Interviewer: The target is a DUF3515 family protein from Streptosporangiales bacterium: MCGCARTPEVSPPRPTGQAASACRALADRLPARVSDEERRETDPSSPFTAAWGDPPITVRCGVRKPAQLTPTAMLFTVDDVDWLPLPQDSDAPTRFYAVERRAYVEVVVPAEHAPASDALVDLGKAIAATIPKDPG

The starting antibody Fv, with its heavy chain (HC) and light chain (LC) each numbered sequentially, is: VH: EVQLVESGGGLVQPGGSLRLSCAASGFTIDFSEMHWVRQAPGKGLEWVASIYPSDGGTSYADSVKGRFTISADTSKNTAYLQMNSLRAEDTAVYYCAREEDNRDSYVKGFDYWGQGTLVTVSS VL: DIQMTQSPSSLSASVGDRVTITCRASQSVYHLLAWYQQKPGKAPKLLIYSAKTLQSGVPSRFSGSRSGTDFTLTISSLQPEDFATYYCQQLYSDHLTFGQGTKVEIK

Computed backbone of the complex, before any changes:
């Protein structure tokens, strides 16, 4: 339900080309619920942003390649999606980047919505279906 | 200290070509959005083109689409604007500008600008 | 493209005056708007971003506000160094359009 006490402010990326096309396709496939939280509108409204719950789980599609994605970065895979968790040295990271794909997708899962893996499973299906792999 | 230095401006005839360079220092352009903005004599600012060097994504103003190409060479820390089929209305000072990294979900505008390089398109 | 329309095109004011410049977007750009100051022969300087947030080093006499698609830049007490042209810019879309500018002259 849109219009809760505070609409999440989520700054939209401005992807272009194939990344933008993939992110628009993702927007059409995003689930109504993530980690059992209902979808909310974001401020600004954008096909490149989405939010669920309070505090919000957020998605930003078409972000820049994360600087922490180094040759030695530790990644993990959920349902064919490779994730870069941040902080890298945390037992409970809250920020995740889908990597090795045509577009980078940022997912923020507040600690209140632990375990973060539930959100990544829910979102990963949509990402895998809409954003082709591009390991480069 | 962040610096942007444009070069490559000059006098060119209509239909001609020029390539502008924007050499960056104090940061790596890989992780910044780079922009060209022009200003015709006595006129306002007009955004021209943008590039995300990390994925090569570009966008162009309608007035230059198909004639201008923005590019970046991250090994030289330099952005470029290739200008073809130049017209008199392209006469302007061309500025290079940086848009700060939005990793923290903030959009902060163009925080650093070069000094500009003059392009004159005249018979 | 999102058109940004500034008014007035120019104004004359005295030192100490309160000056207000407006910028209207042709569609919602939310809070993703910046203001720039440009002095003759110089590159633009960022004053305000996100409609209301002062850039580091910008004097507190500058402020920004938003009402829907209408944005204002206010200089609470005009100083001699504020003689310049001011531009708004939207950063919501991938075509990052500027307003046409407002020239502020000191009487």
């Amino acid at each position: 339900m849109c219009g809760c006490a505070r609409t999440p402010e989520v700054s939209p990326p401005r992807p272009t080309g194939q990344a933008a096309s993939a992110c628009r396709a993702l927007a059409d496939r995003l689930p109504a619920r993530v980690s059992d939280e209902e979808r909310r509108e974001t401020d600004p409204s954008s096909p490149f942003t989405a939010a669920w719950g309070d505090p919000p789980i957020t998605v930003r599609c078409g972000v820049r390649k994360p600087a922490q994605l180094t040759p030695t970065a530790m990644l993990f895979t959920v349902d064919d999606v490779d994730w870069l968790p941040l902080p890298q040295d945390s037992d409970a990271p809250t920020r995740f980047y889908a990597v090795e794909r045509r577009a980078y997708v940022e997912v923020v899962v507040p600690a209140e919505h632990a375990p973060a893996s539930d959100a990544l499973v829910d979102l990963g299906k949509a990402i895998a279906a809409t954003i082709p792999k591009d390991p480069g | 200290e962040v610096q942007l230095v444009e070069s490559g401006g000059g006098l060119v005839q209509p239909g001609g070509s020029l390539r502008l360079s924007c050499a960056a220092s104090g940061f790596t352009i890989d992780f910044s959005e780079m922009h060209w903005v022009r200003q015709a004599p006595g006129k306002g600012l007009e955004w021209v083109a943008s590039i995300y060097p990390s994925d090569g994504g570009t966008s162009y103003a309608d007035s230059v689409k198909g004639r201008f190409t923005i590019s970046a060479d991250t090994s030289k820390n330099t952005a470029y604007l290739q200008m073809n089929s130049l017209r008199a209305e392209d006469t302007a000072v061309y500025y290079c500008a940086r848009e700060e990294d939005n990793r923290d979900s903030y959009v902060k505008g163009f925080d650093y600008w070069g000094q500009g390089t003059l392009v004159t398109v005249s018979s | 493209d999102i058109q940004m329309t500034q008014s007035p095109s120019s104004l004359s004011a005295s030192v100490g005056d309160r000056v207000t410049i407006t910028c209207r977007a042709s569609q919602s750009v939310y809070h993703l708007l910046a203001w720039y100051q440009q002095k003759p022969g110089k590159a633009p300087k960022l004053l305000i971003y996100s409609a209301k947030t002062l850039q580091s080093g910008v004097p507190s006499r500058f402020s920004g506000s938003r009402s829907g698609t209408d944005f204002t830049l206010t200089i609470s007490s005009l100083q001699p160094e504020d003689f310049a042209t001011y531009y708004c810019q939207q950063l919501y879309s991938d075509h990052l359009t500027f307003g046409q500018g407002t020239k502020v002259e000191i009487k």

Designer: All structures and binding effects here are computed estimates that only experiments could confirm.

Interviewer: How does binding shift, if at all, with R to Y at HC position 103?

Designer: It is predicted to shift sharply downward. The arginine only brushes target R60, P66, A67, R95 and E106, yet with tyrosine no reliable binding pose emerges. Its charge or flexibility may matter.

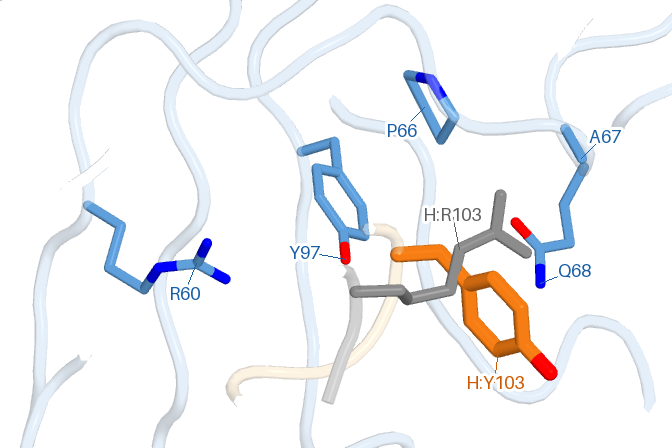
R to Y at HC position 103 near target R60, P66 and A67, with the old side chain gray, the new one orange and target residues blue. Each close-up shows one of several predicted models, with close polar atoms joined by dashes; the text goes by what most predictions agree on, which may be fewer bonds.

Interviewer: Does L to F at LC position 96 help or hurt?

Designer: It hurts predicted binding badly. Leucine rests against target R14, while the variant cannot be placed with confidence. A rigid ring may crowd that arginine.

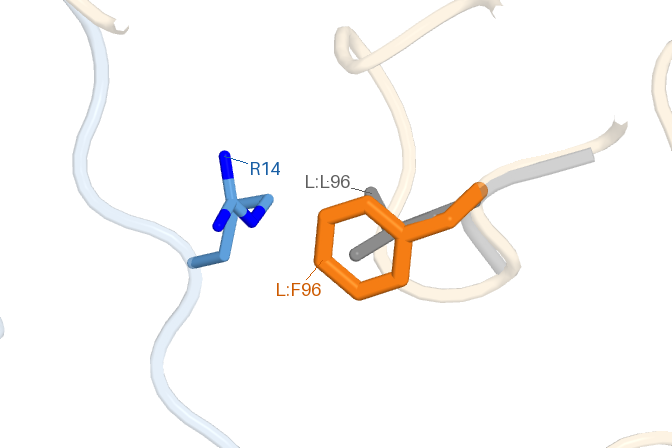
L to F at LC position 96, overlaid on the incumbent's pose beside target R14.

Interviewer: Is T to D at HC position 58, with Y to M at LC position 30, an improvement on the incumbent, the best design so far?

Designer: No, a predicted step backward. HC T58 has a backbone hydrogen bond to target T16, and LC Y30 lies against target P44 and S45. The variant's pose is uncertain. Losing ring packing could contribute, but neither substitution is isolated.

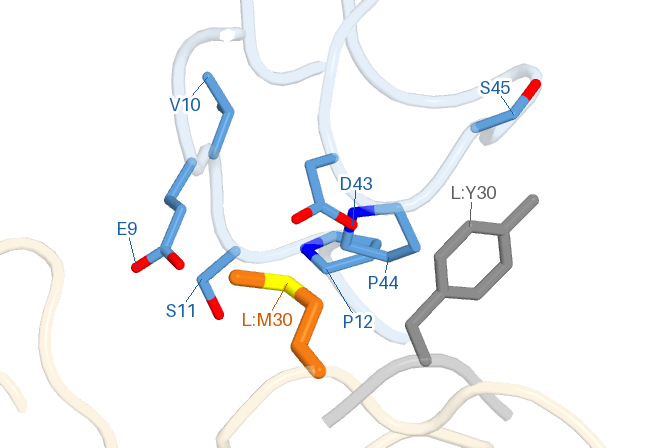
Y to M at LC position 30, near target P12, P44 and S45.

Interviewer: Do D to E at LC position 94 and L to A at LC position 96 make a stronger binder or a weaker one?

Designer: A much weaker one, as modelled. The aspartate grazes target R14 and T16, and the leucine packs against that arginine. No convincing complex remains. Alanine may leave a gap, though the longer glutamate could also be responsible.

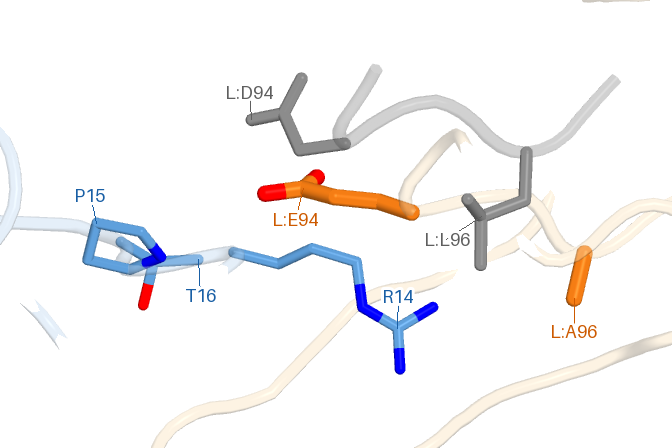
D to E at LC position 94 and L to A at LC position 96, with target R14, P15 and T16.

Interviewer: In what direction would E to Y at HC position 99 move binding?

Designer: Steeply downward in the prediction. Glutamate forms a salt bridge with target R14. Neutral tyrosine cannot replace that charge pairing, which probably explains why the variant finds no dependable pose.

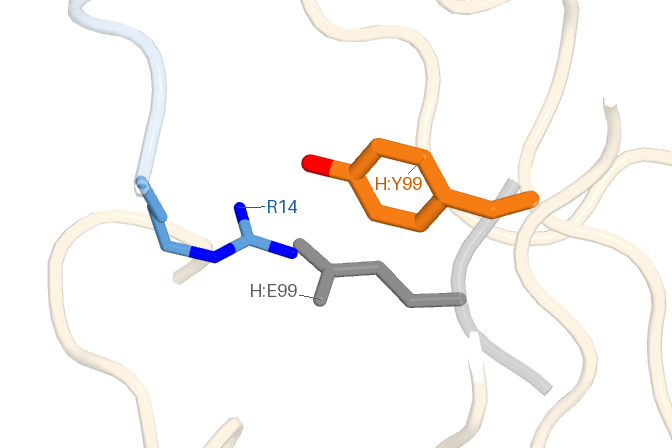
E to Y at HC position 99, beside target R14.

Interviewer: How does binding shift with S to T at LC position 93?

Designer: Predicted binding shifts upward, and this becomes the incumbent. Both residues only skim target R14, so the contacts don't explain the gain. Threonine's branched side chain might steady the CDR-L3 loop.

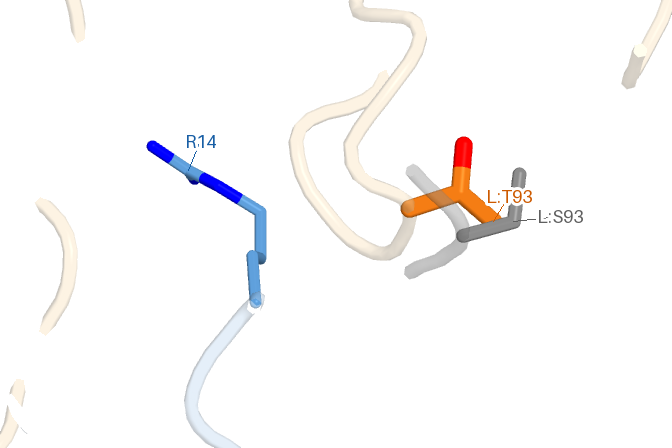
S to T at LC position 93, beside target R14.

Interviewer: With LC T93 kept, do E to D at HC position 33 and S to N at HC position 105 help or hurt?

Designer: They are predicted to hurt greatly. HC E33, paired with target R14 at the start, forms a salt bridge with target R64 in the incumbent. HC S105 has a backbone hydrogen bond to target S11, and both packs against and hydrogen-bonds to target R60. The variant's placement is unresolved, and either the shorter acid or the bulkier amide could be at fault.

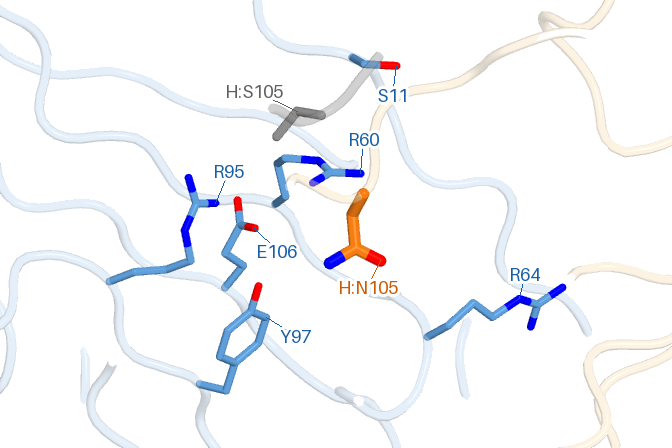
S to N at HC position 105, overlaid on the incumbent's pose near target S11 and R60.

Interviewer: Is D to G at HC position 104 an improvement?

Designer: No, a large computed step backward. The aspartate has no persistent target contact, so contacts don't explain why the pose becomes uncertain. Glycine may loosen CDR-H3.

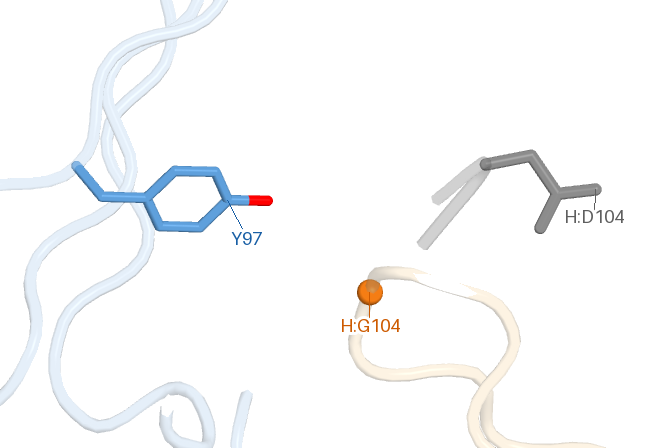
D to G at HC position 104, overlaid on the incumbent's pose near target Y97.

Interviewer: Which describes G to S at HC position 57, stronger or weaker?

Designer: Far weaker, by prediction. This CDR-H2 glycine lightly touches target R64, and the serine version has no trustworthy pose. The loop may need glycine's small size or backbone freedom.

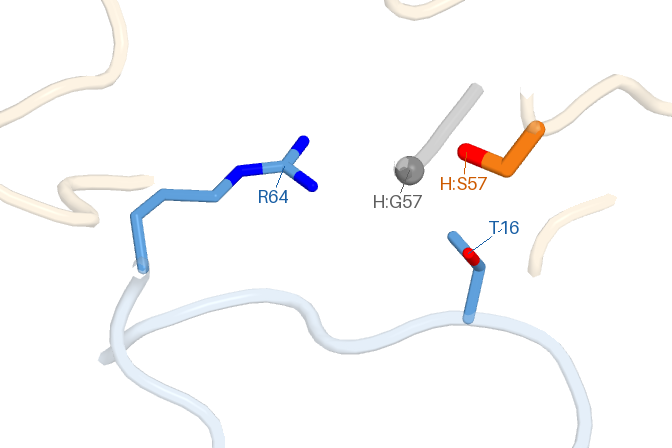
G to S at HC position 57, with target T16 and R64.

Interviewer: Which way does binding move with E to D at HC position 33 and L to Y at LC position 32?

Designer: Strongly upward in the prediction, and both substitutions join the incumbent. HC D33 keeps the salt bridge to target R64. Where leucine packs against target P12 and P44, LC Y32 meets target P12, R14 and S46, and hydrogen-bonds to S46 and the P13 backbone. A ring tipped with a hydroxyl seems well suited to these proline-rich loops.

The pose also shifts. HC Y106 gains packing with target S11, HC V107 with target R14, and LC Y30 with target S46. HC F31 leaves target A67, while HC Y52 and T58 lose hydrogen bonds to target K65 and T16, respectively. The new contacts point to the tyrosine, but this round cannot divide the credit.

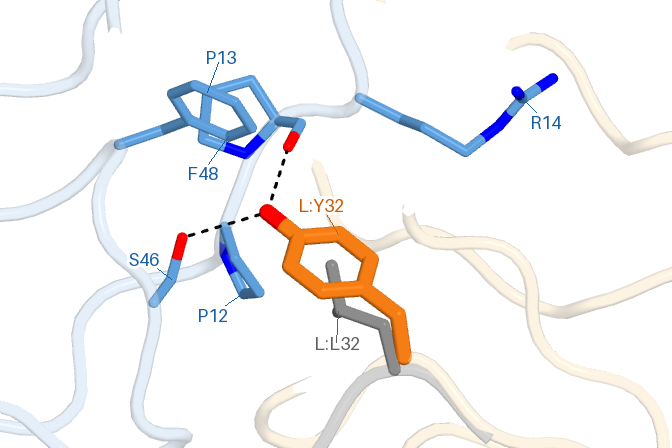
L to Y at LC position 32, with the old binder overlaid on the new pose near target P12, P13, R14 and S46.

Interviewer: From there, how does binding shift with D to N at HC position 104 and Y to E at LC position 30?

Designer: Computed binding falls steeply. HC D104 now has a backbone hydrogen bond to target R60, and LC Y30 covers target S45, S46 and P47. The variant lacks a credible pose. Glutamate may replace the ring poorly, though the two effects are entangled.

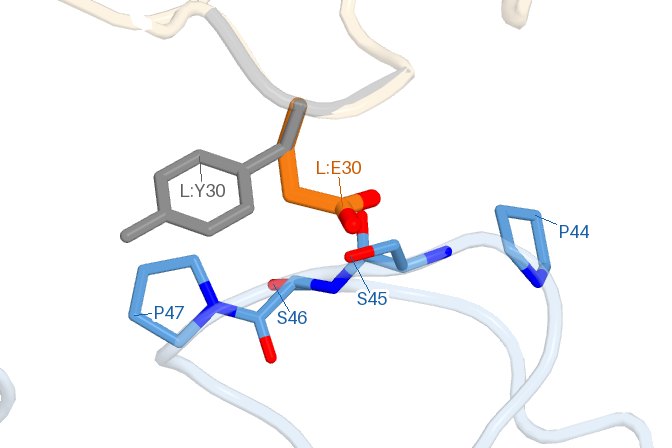
Y to E at LC position 30, overlaid on the incumbent's pose near target S45, S46 and P47.

Interviewer: Does Y to I at LC position 32 help or hurt?

Designer: It hurts modelled binding severely. Isoleucine has neither the ring to spread across target P12, R14 and S46 nor a hydroxyl for hydrogen bonding, and no clear pose emerges. This lone substitution supports the tyrosine's importance.

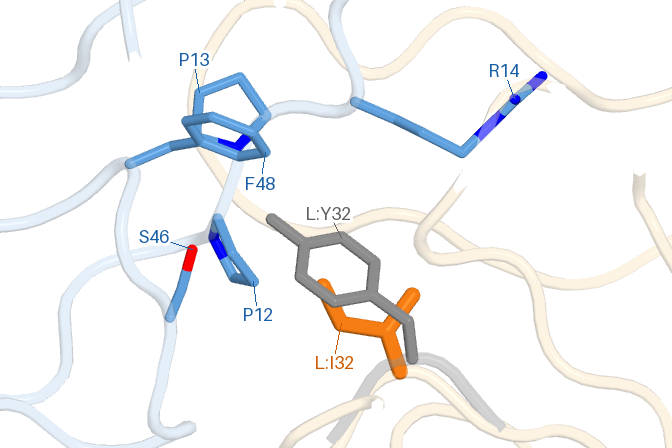
Y to I at LC position 32, overlaid on the incumbent's pose near target P12, P13, R14 and S46.

Interviewer: Does L to D at LC position 91 improve on the incumbent?

Designer: No, it is a major predicted setback. Leucine only grazes target R14, whereas aspartate packs against it and makes a backbone hydrogen bond. HC D101 also gains packing and a salt bridge with target R64. These added contacts don't explain the loss, though burying a charge might cost more than they return.

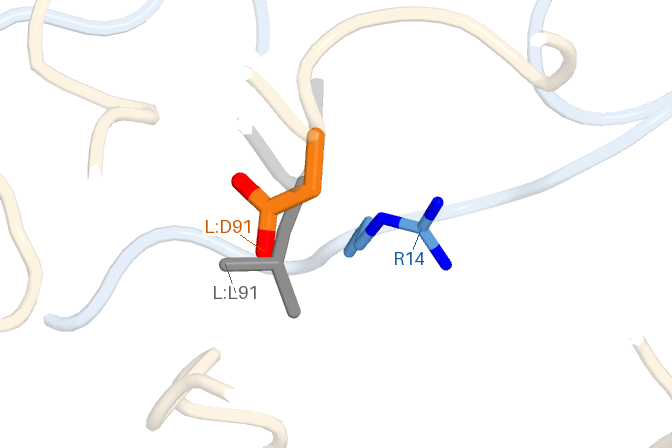
L to D at LC position 91, beside target R14.

Interviewer: Is the binder stronger or weaker with D to T at LC position 94?

Designer: It is expected to be much weaker. Aspartate sits against target T16 and hydrogen-bonds to the backbone of target G17, while threonine holds no lasting contact. The carboxylate probably suits that backbone better.

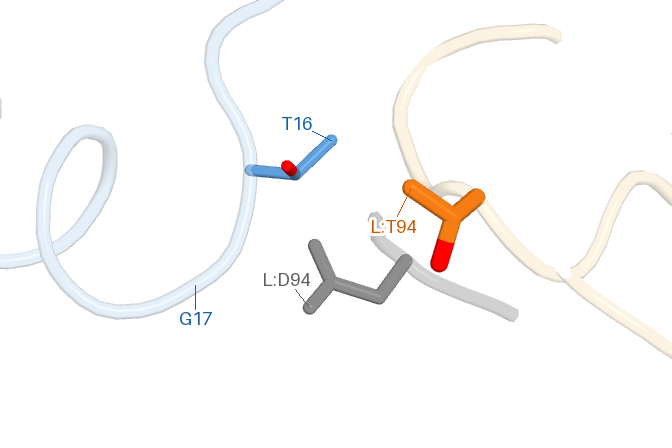
D to T at LC position 94, with target T16 and G17.

Interviewer: In what direction do Y to H at LC position 30 and L to V at LC position 91 move binding?

Designer: Far downward, as computed. The tyrosine lies along target S45, S46 and P47, and the leucine brushes target R14. With both replaced, the pose is doubtful. Smaller side chains may fill either site less well.

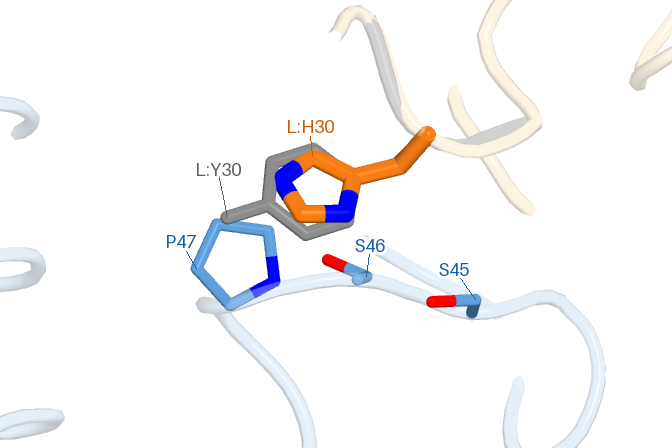
Y to H at LC position 30, overlaid on the incumbent's pose near target S45, S46 and P47.

Interviewer: How does binding shift with Y to W at LC position 32 and L to Y at LC position 96?

Designer: Predicted binding drops sharply. LC Y32 hydrogen-bonds to target P13 and S46, while LC L96 now only skims target R14. The variant cannot be positioned reliably. Tryptophan lacks the hydroxyl, and either larger residue could cause crowding.

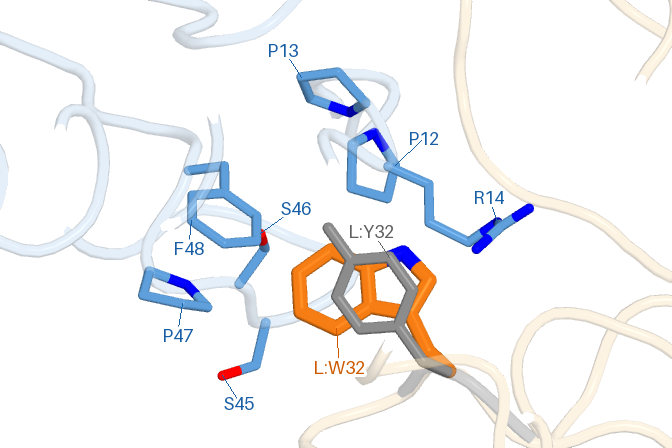
Y to W at LC position 32, overlaid on the incumbent's pose near target P12, P13, R14 and S46.

Interviewer: Do Y to G at HC position 52 and D to T at LC position 94 help or hurt?

Designer: They hurt heavily in the prediction. Glycine gives up the tyrosine's packing against target R64, and threonine loses the bond to target G17, merely brushing target R14 and T16. The pose moves, with LC Y30 leaving target S45 and HC D101 gaining packing and a salt bridge with target R64. The threonine is already damaging alone, so glycine's share is unclear.

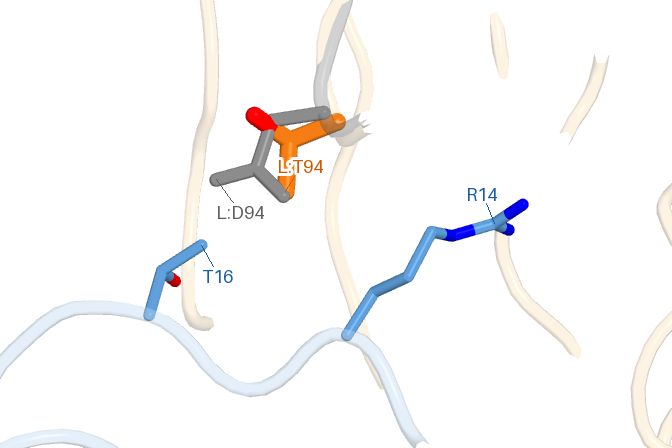
D to T at LC position 94, with the old binder overlaid on the new pose near target R14 and T16.

Interviewer: Which design is best overall?

Designer: The one from round ten, predicted to bind far better than the start. It carries E to D at HC position 33, L to Y at LC position 32 and S to T at LC position 93: VH: EVQLVESGGGLVQPGGSLRLSCAASGFTIDFSDMHWVRQAPGKGLEWVASIYPSDGGTSYADSVKGRFTISADTSKNTAYLQMNSLRAEDTAVYYCAREEDNRDSYVKGFDYWGQGTLVTVSS VL: DIQMTQSPSSLSASVGDRVTITCRASQSVYHYLAWYQQKPGKAPKLLIYSAKTLQSGVPSRFSGSRSGTDFTLTISSLQPEDFATYYCQQLYTDHLTFGQGTKVEIK

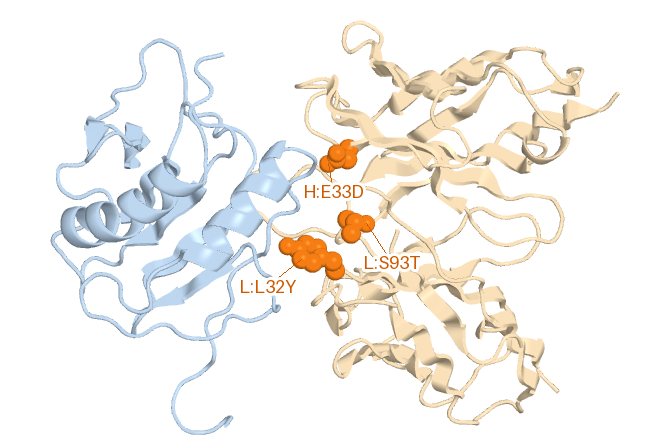
The final complex, with the target pale blue, the binder pale orange and side chains that differ from the start as orange spheres.

Interviewer: What does this target want from a binder?

Designer: The predictions favor specific charge pairs: HC E99 with target R14, HC D33 with target R64, and LC K52 with target D43. They also favor aromatic packing on the target's loops, especially LC Y32, which links target P12 through R14 with S46. LC Y30, H31 and Y92 cover target P44 through F48.

In the modelled complex, HC D104 and S105 make backbone hydrogen bonds to R60 on a target strand, HC Y52 and R103 lie against target R64, and HC Y106 and V107 cover target S11 through R14.

The predictions further favor threonine at LC 93, aspartate at LC 94, leucines at LC 91 and 96, and glycine at HC 57. They disfavor tyrosine at HC 99 or 103, glycine at HC 104, isoleucine at LC 32 and phenylalanine at LC 96, as well as aspartate at LC 91 despite its extra contacts.